A binder for this site on a GCN5-related N-acetyltransferase from Sphaerobacter faces mixed chemistry. Aromatic rings and prolines offer nonpolar surface, but they lie among charged side chains and loop backbone, which need polar partners once water is displaced.

Target sequence: MSSTDTGIAVAHEVIERHSFALLEATRIYHTVWPDPNTRYVDVVAMLNRHAGYPGFAGLLARESTGRAVAMAYGHTTCPGQWWHDRVEPELPPESAGWLDDCFVLVELAVLPEYRRRGIARGLLERLLRSRTEARAALSTQEDNEPALALYAALGWRPIAGPMRFAPAGTPFVILGRELQGSW

Starting nanobody: QVQLQESGGGLVQAGGSLRLSCAASGTFFSLGSYGWYRQAPGKERELVASISGRRRTYYADSVKGRFTISRDNAKNTVYLQMNSLKPEDTAVYYCAVSYSRSPYDPLNKDYWGQGTQVTVSS

Here is the predicted structure of the unmutated complex.
Amino acid sequence: MSSTDTGIAVAHEVIERHSFALLEATRIYHTVWPDPNTRYVDVVAMLNRHAGYPGFAGLLARESTGRAVAMAYGHTTCPGQWWHDRVEPELPPESAGWLDDCFVLVELAVLPEYRRRGIARGLLERLLRSRTEARAALSTQEDNEPALALYAALGWRPIAGPMRFAPAGTPFVILGRELQGSW
Amino acid sequence: QVQLQESGGGLVQAGGSLRLSCAASGTFFSLGSYGWYRQAPGKERELVASISGRRRTYYADSVKGRFTISRDNAKNTVYLQMNSLKPEDTAVYYCAVSYSRSPYDPLNKDYWGQGTQVTVSS
């Protein structure tokens, strides 16, 4: 089902490693999360590295003129991956084992002028519908109220944190959701 | 490139006050999350206070109620107002910033200032 709950029609396109779609995903990421010392090529390398992980899945959203305006991706999370190894020790006893057989949603980004039109929800719903893992997880900044509201509405709940990934950075909450398979 | 310059340190008697400033050069000041850290001789660097781009503030328990972090986006400056200072607050104070929002890869980097000494005499 396409992401049309606000009346905005978008088409989804699969992101593949080393593809033009991945370069467009890089542009969206770089636009949404500018960093004065991060080069475009460094973001390309990061996304290609993630696209090589087991269970990778990524989608672009294109509006009616063909412009890519949003992206989302994730992969199966495993020991040896930077995020996994940072988060697993922080899981409380009630969330022990959450990262076993788990899809991590790594990025979900929408260009500012296209926000609040259901695009993010549609990307996430389609991405998760394709998954066979038992669980999903993500990190979001604890002061990101729009993202927290979206994830809560979609059935995500806190499983760990808050924790810092960077000394100066805002703490992140770790959210989880059990996956019940595609319908 | 982002550069951070701390100022406002010095010697003060217990019970006194100081205001530290962290001036940021470069672009994207308003998008950064800023923190003040301190390091006393022989100890590890510890977070004192932080303020996000959304102005959410965080404080270490040892400074709650005495220290206030703030930011002035027009002046590209972050402040740490330190009141009711104690000898235990003696340390080099560092300003740091992070712009990255992706916690899934070590591409994320923090940028640090050179530090400013705060000495609280009894």

Every structure and binding outcome here is computed; none is measured. Numbering is sequential along each chain, not by an antibody scheme. Residues belong to the binder unless marked as the target's. Each mutant is built on, and compared with, the baseline, the best design so far.

Problem. Does G26→A/D110→T push the predicted affinity up or down?

Solution. Up, and this mutant becomes the baseline. In CDR3, T110 still rests against target P167, but its hydrogen bond moves from the backbone of target A168 to that of target P167. Position 26 in CDR1 makes no lasting contact either way. A neutral hydroxyl may suit this uncharged stretch better than a carboxylate, though neither substitution is tested alone.

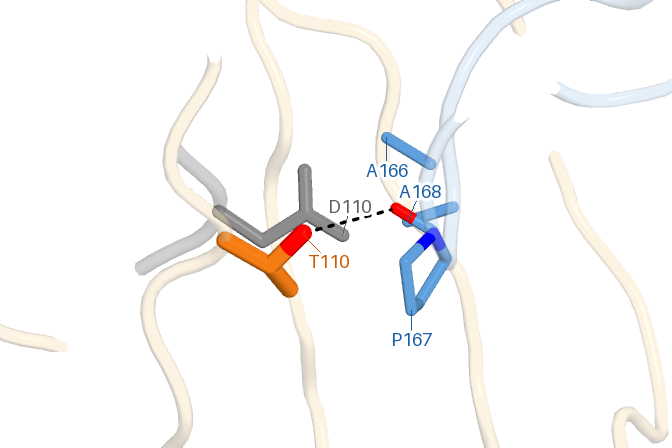
D110→T beside target A166, P167 and A168, with the old side chain gray, the new one orange and target residues blue. Throughout, dashed lines are the polar contacts of just the one model drawn; the description keeps to bonds found in a majority of the models.

Problem. Is G35→E/S52→Q/P106→S/L107→V worth pursuing for binding?

Solution. No, it is predicted to bind far worse. In the baseline, G35 grazes target A168, S52 hydrogen-bonds to target D143, and P106 and L107 cover target W82, D42 and M46. The mutant cannot be placed reliably, so crowding and lost packing are only possible explanations.

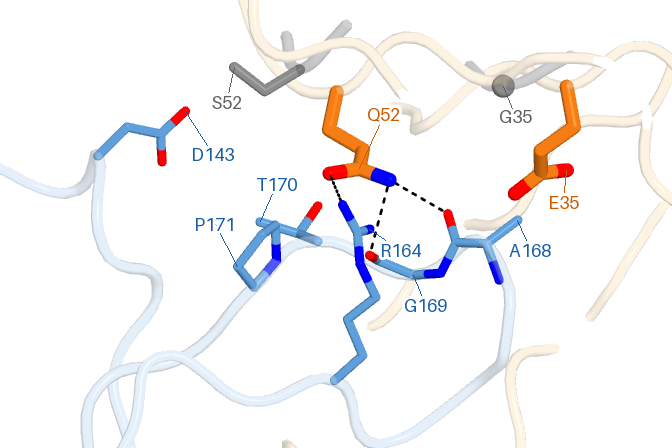
S52→Q and G35→E near target D143, A168 and T170.

Problem. Could R101→N give the binder a tighter hold?

Solution. No, the modelled hold is looser. R101 in CDR3 lies along target W33, D35 and T38 and hydrogen-bonds to the backbone of target W33. Asparagine offers just a hydrogen bond to target D35, which apparently does not repay the lost packing in this setting.

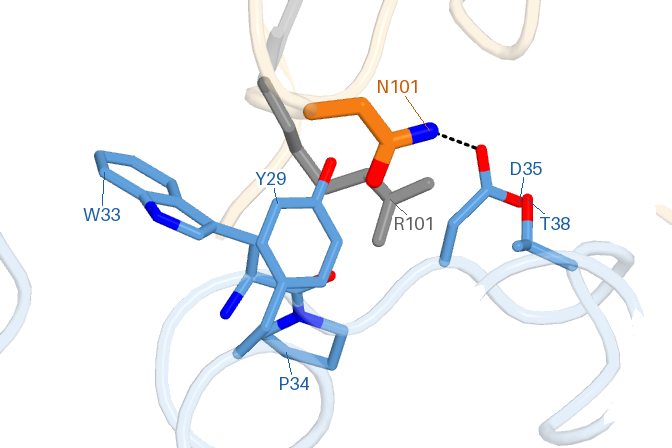
R101→N near target W33, D35 and T38.

Problem. Up, down, or flat: predicted binding after L107→M?

Solution. Flat, so the baseline stays. Leucine and methionine at this CDR3 position both touch target D42 and M46, as befits nonpolar side chains of similar size.

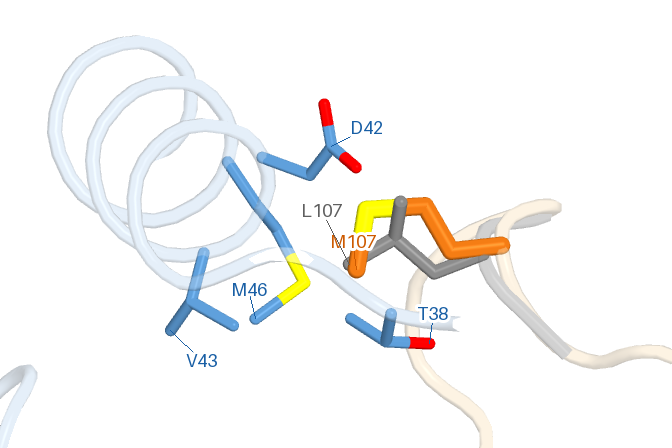
L107→M beside target D42 and M46.

Problem. Is R54→Y/S98→A/R101→N/D105→E deleterious to binding?

Solution. Yes, it is predicted to be. Y54 in CDR2 gives up a salt bridge to target D143 and a hydrogen bond to target Q141, while N101 leaves target W33. A98 still touches target A168, and E105 keeps the links to target R49 and H50. The losses at 54 and 101 are plausible causes, but Y104 also rearranges its hydrogen bonds.

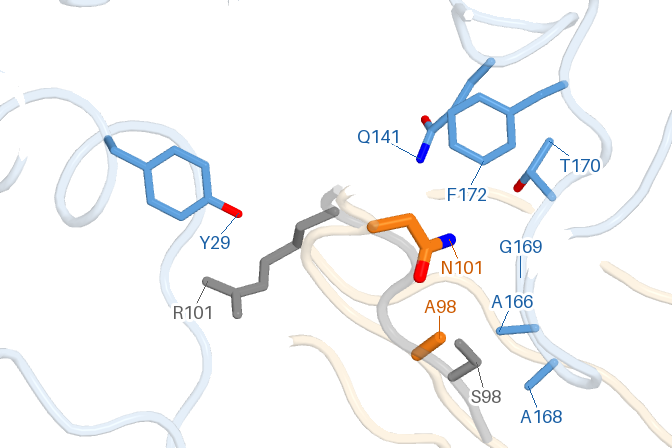
R101→N and S98→A near target Q141, A168 and F172.

Problem. Which way would you expect Y58→W/S102→Y to move affinity?

Solution. Down, by the prediction. In the baseline, Y58 in CDR2 hydrogen-bonds to target E142, and S102 in CDR3 sits against target Y29. Larger rings may not fit, but the mutant yields no trustworthy complex to inspect.

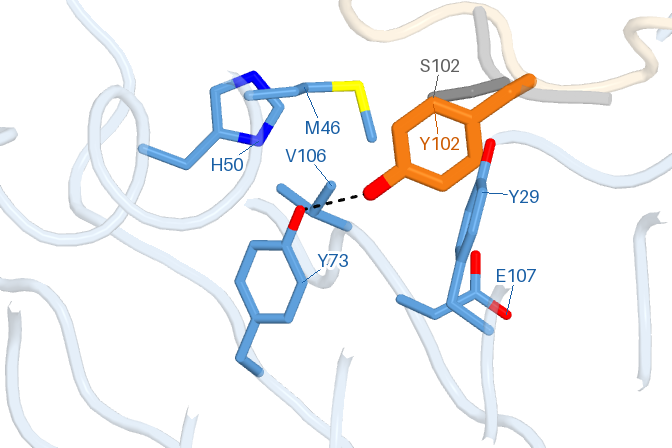
S102→Y among target Y29, H50 and E107.

Problem. Does S33→T merit pursuing for binding?

Solution. No, computed binding is worse. Both side chains at this CDR1 position touch target G169 and hydrogen-bond to target T170, so the contacts do not explain the cost of the added methyl group.

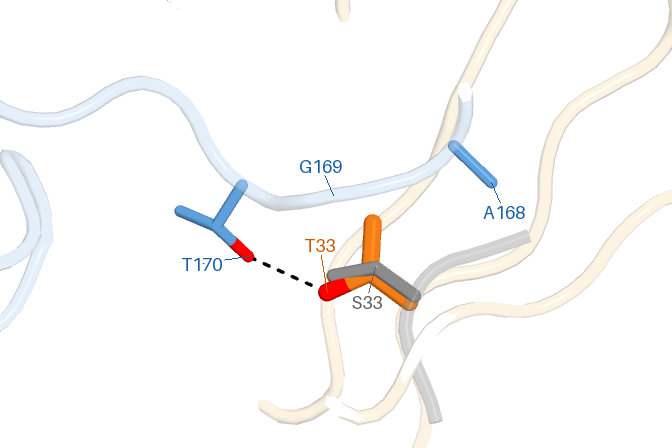
S33→T beside target A168, G169 and T170.

Problem. Could L107→G tighten the hold on the target?

Solution. No, the predicted hold stays similar, and the baseline keeps leucine. Glycine gives up contact with target D42 and M46; F28 also leaves target P34, and D105 loses its bond to target H50. Since methionine is neutral too, packing at 107 seems to contribute little.

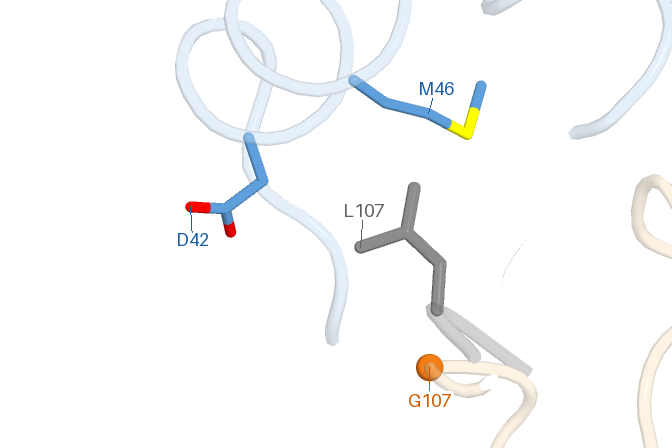
L107→G beside target D42 and M46.

Problem. Up, down, or flat: modelled binding after D105→E?

Solution. Up, and E105 joins the baseline. This CDR3 acid keeps its salt bridge to target R49 and hydrogen bond to target H50, while losing contact with target M46. Its longer reach may improve the charge pairing, though the contacts do not establish that. S33 gains a bond to the backbone of target A168, but it does so with the neutral L107→M as well.

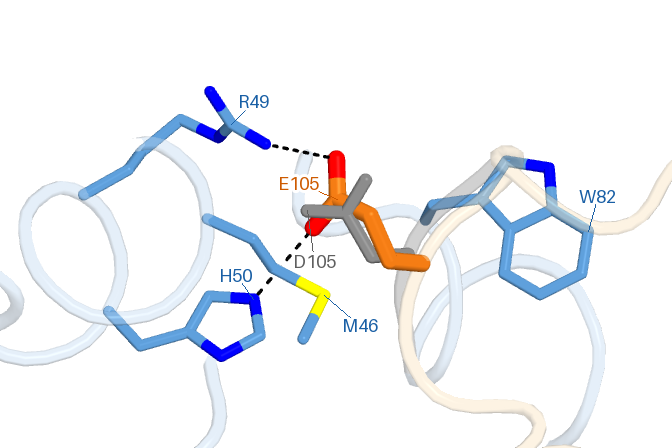
D105→E near target M46, R49 and H50.

Problem. Is R54→Q/R56→N/Y99→R/T110→Y deleterious to binding?

Solution. Yes, predicted binding is far worse, with no dependable model of the complex. The mutant removes both CDR2 positive charges beside target D143, the Y99 ring lying on target D35 and P36, and the small threonine against target P167. Any of these could matter.

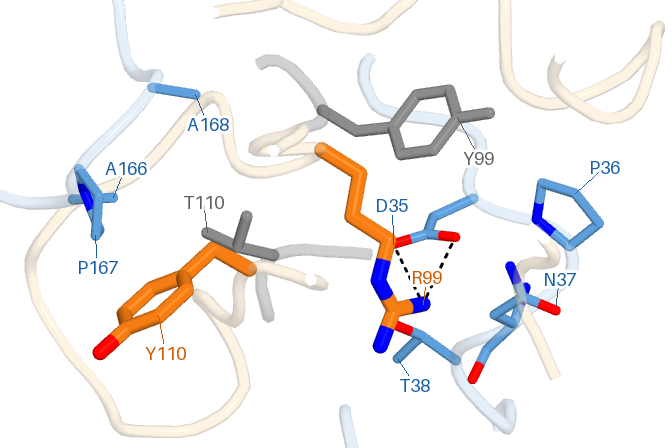
Y99→R and T110→Y near target D35, P36 and P167.

Problem. In your view, does S98→V push affinity up or down?

Solution. Down, as computed. S98 in CDR3 touches target A168, whereas valine also reaches target A166 and G169. More contact need not mean a better fit: a branched, nonpolar side chain may crowd this loop, and it cannot hydrogen-bond to it.

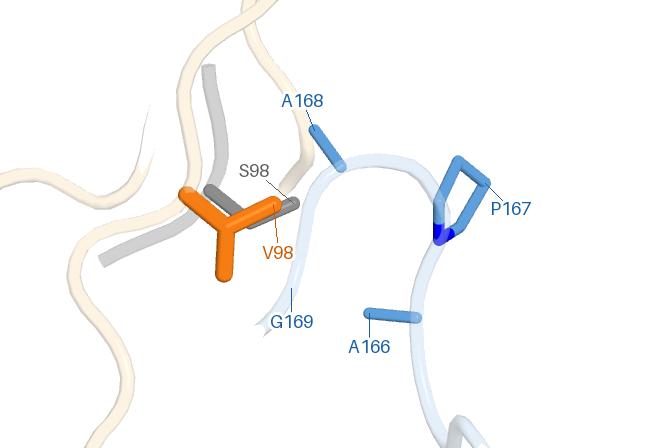
S98→V beside target A166, A168 and G169.

Problem. Is the G35→R/R54→K/R56→E/P106→K mutant worth pursuing?

Solution. No, it is expected to bind far worse, and its position on the target is uncertain. Possible causes include an acid at 56 facing target D143, bulk at 35 near target A168, and removal of the proline against target W82.

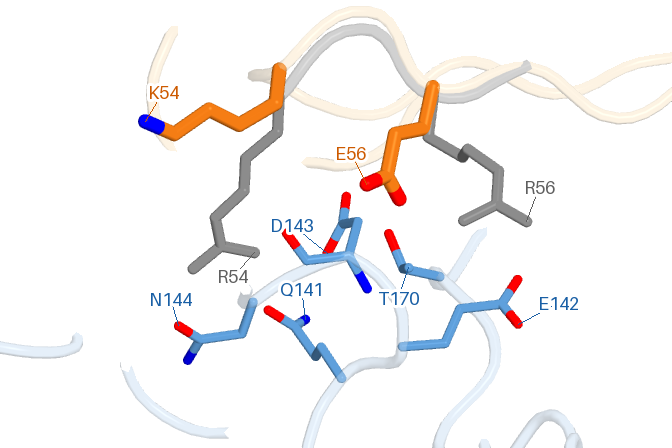
R54→K and R56→E, laid onto the baseline's pose, near target E142, D143 and N144.

Problem. Could R56→K give a tighter hold?

Solution. Yes, the predicted hold is tighter, and K56 enters the baseline. Lysine preserves the positive charge and the contact with target D143, while S33 gains a hydrogen bond to the backbone of target T170. The contacts at 56 itself do not explain the gain.

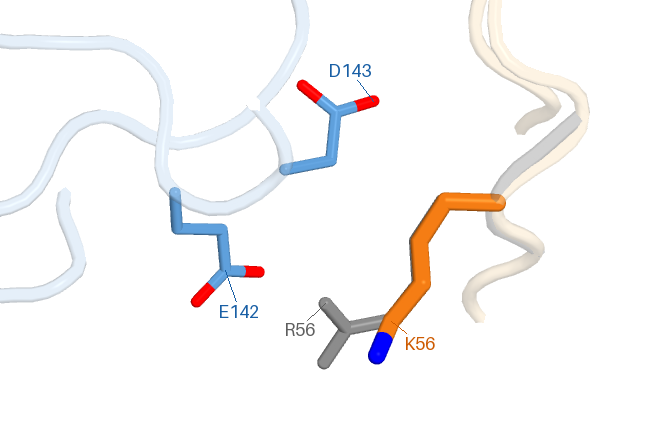
R56→K beside target E142 and D143.

Problem. Up, down, or flat: computed binding after S52→T/S100→D/R101→N/Y104→L?

Solution. Up, and all four substitutions are carried forward. S100 only grazes target Q141, but D100 bonds to it through its own backbone, hydrogen-bonds to target T170 and lies against target G169 and F172. T52 keeps the bond to target D143 and adds packing there. N101 retains contact with target W33, unlike in the earlier mutants, suggesting that its effect depends on its neighbours. L104 still touches target V106, but sheds tyrosine's other contacts, including those with target W83 and S139. No single substitution can take the credit.

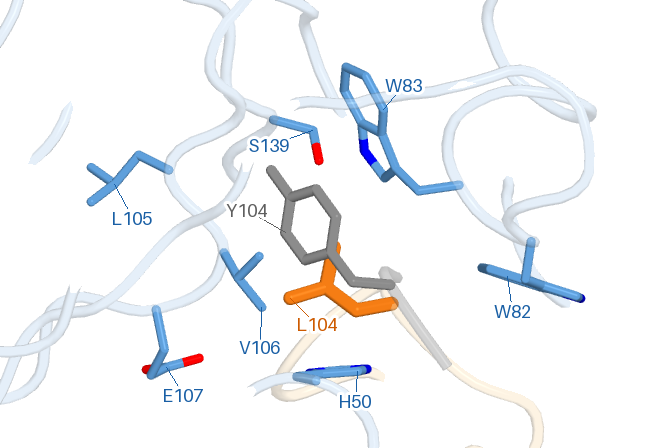
Y104→L among target W83, L105, V106 and S139.

Problem. Does S50→I/Y58→F harm binding?

Solution. Yes, predicted binding falls sharply. Both CDR2 positions lose a hydroxyl, erasing hydrogen bonds from S50 to target R164 and from Y58 to target E142. I50 touches target R164 and A168, and F58 stays on target P171, but nonpolar contact probably cannot replace polar partners for those charges.

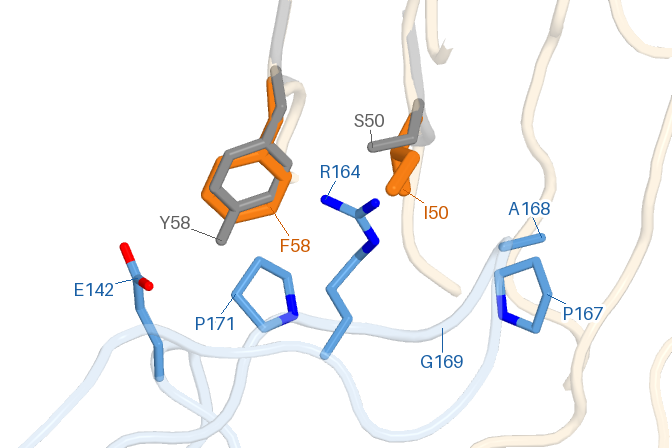
Y58→F and S50→I near target E142, R164 and P171.

The best design overall carries G26→A/S52→T/R56→K/S100→D/R101→N/Y104→L/D105→E/D110→T. It is predicted to bind far better than the starting nanobody, and its interface is modelled with confidence.

Final sequence: QVQLQESGGGLVQAGGSLRLSCAASATFFSLGSYGWYRQAPGKERELVASITGRRKTYYADSVKGRFTISRDNAKNTVYLQMNSLKPEDTAVYYCAVSYDNSPLEPLNKTYWGQGTQVTVSS

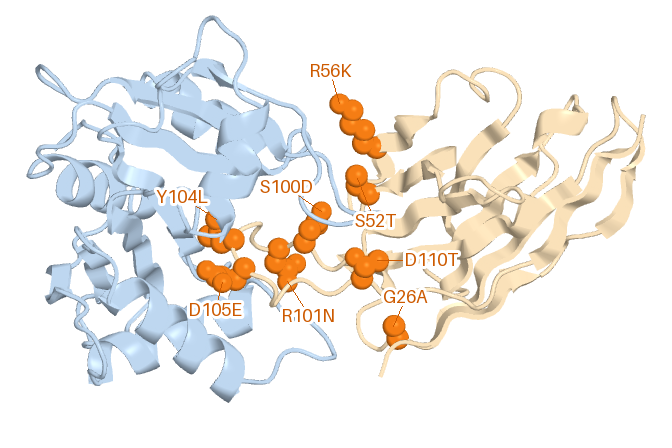
The final complex, with the target pale blue, the binder pale orange and side chains that differ from the start as orange spheres.

For this target, the predictions favor a polar, positive CDR2: R54 and K56 pair with target D143 and E142, while hydroxyls at 50, 52 and 58 bond to target R164, D143 and E142. Lysine is preferred to arginine at 56, and glutamate to aspartate at 105, opposite target R49. Along the target loop from P167 to T170, they favor small polar side chains at 33, 98, 100 and 110, flanked by framework Y37 and W112. Rings supply much of the remaining packing: F28 and Y99 on target P36, P103 on target F165 and F172, and P106 on target W82. Position 107 is tolerant.

The predictions argue against threonine at 33, valine at 98, and asparagine at 101 on its own. Less certainly, because these changes come only in combinations, they also disfavor large charged residues at 35, replacing P106, and stripping CDR2 of its hydroxyls or positive charge.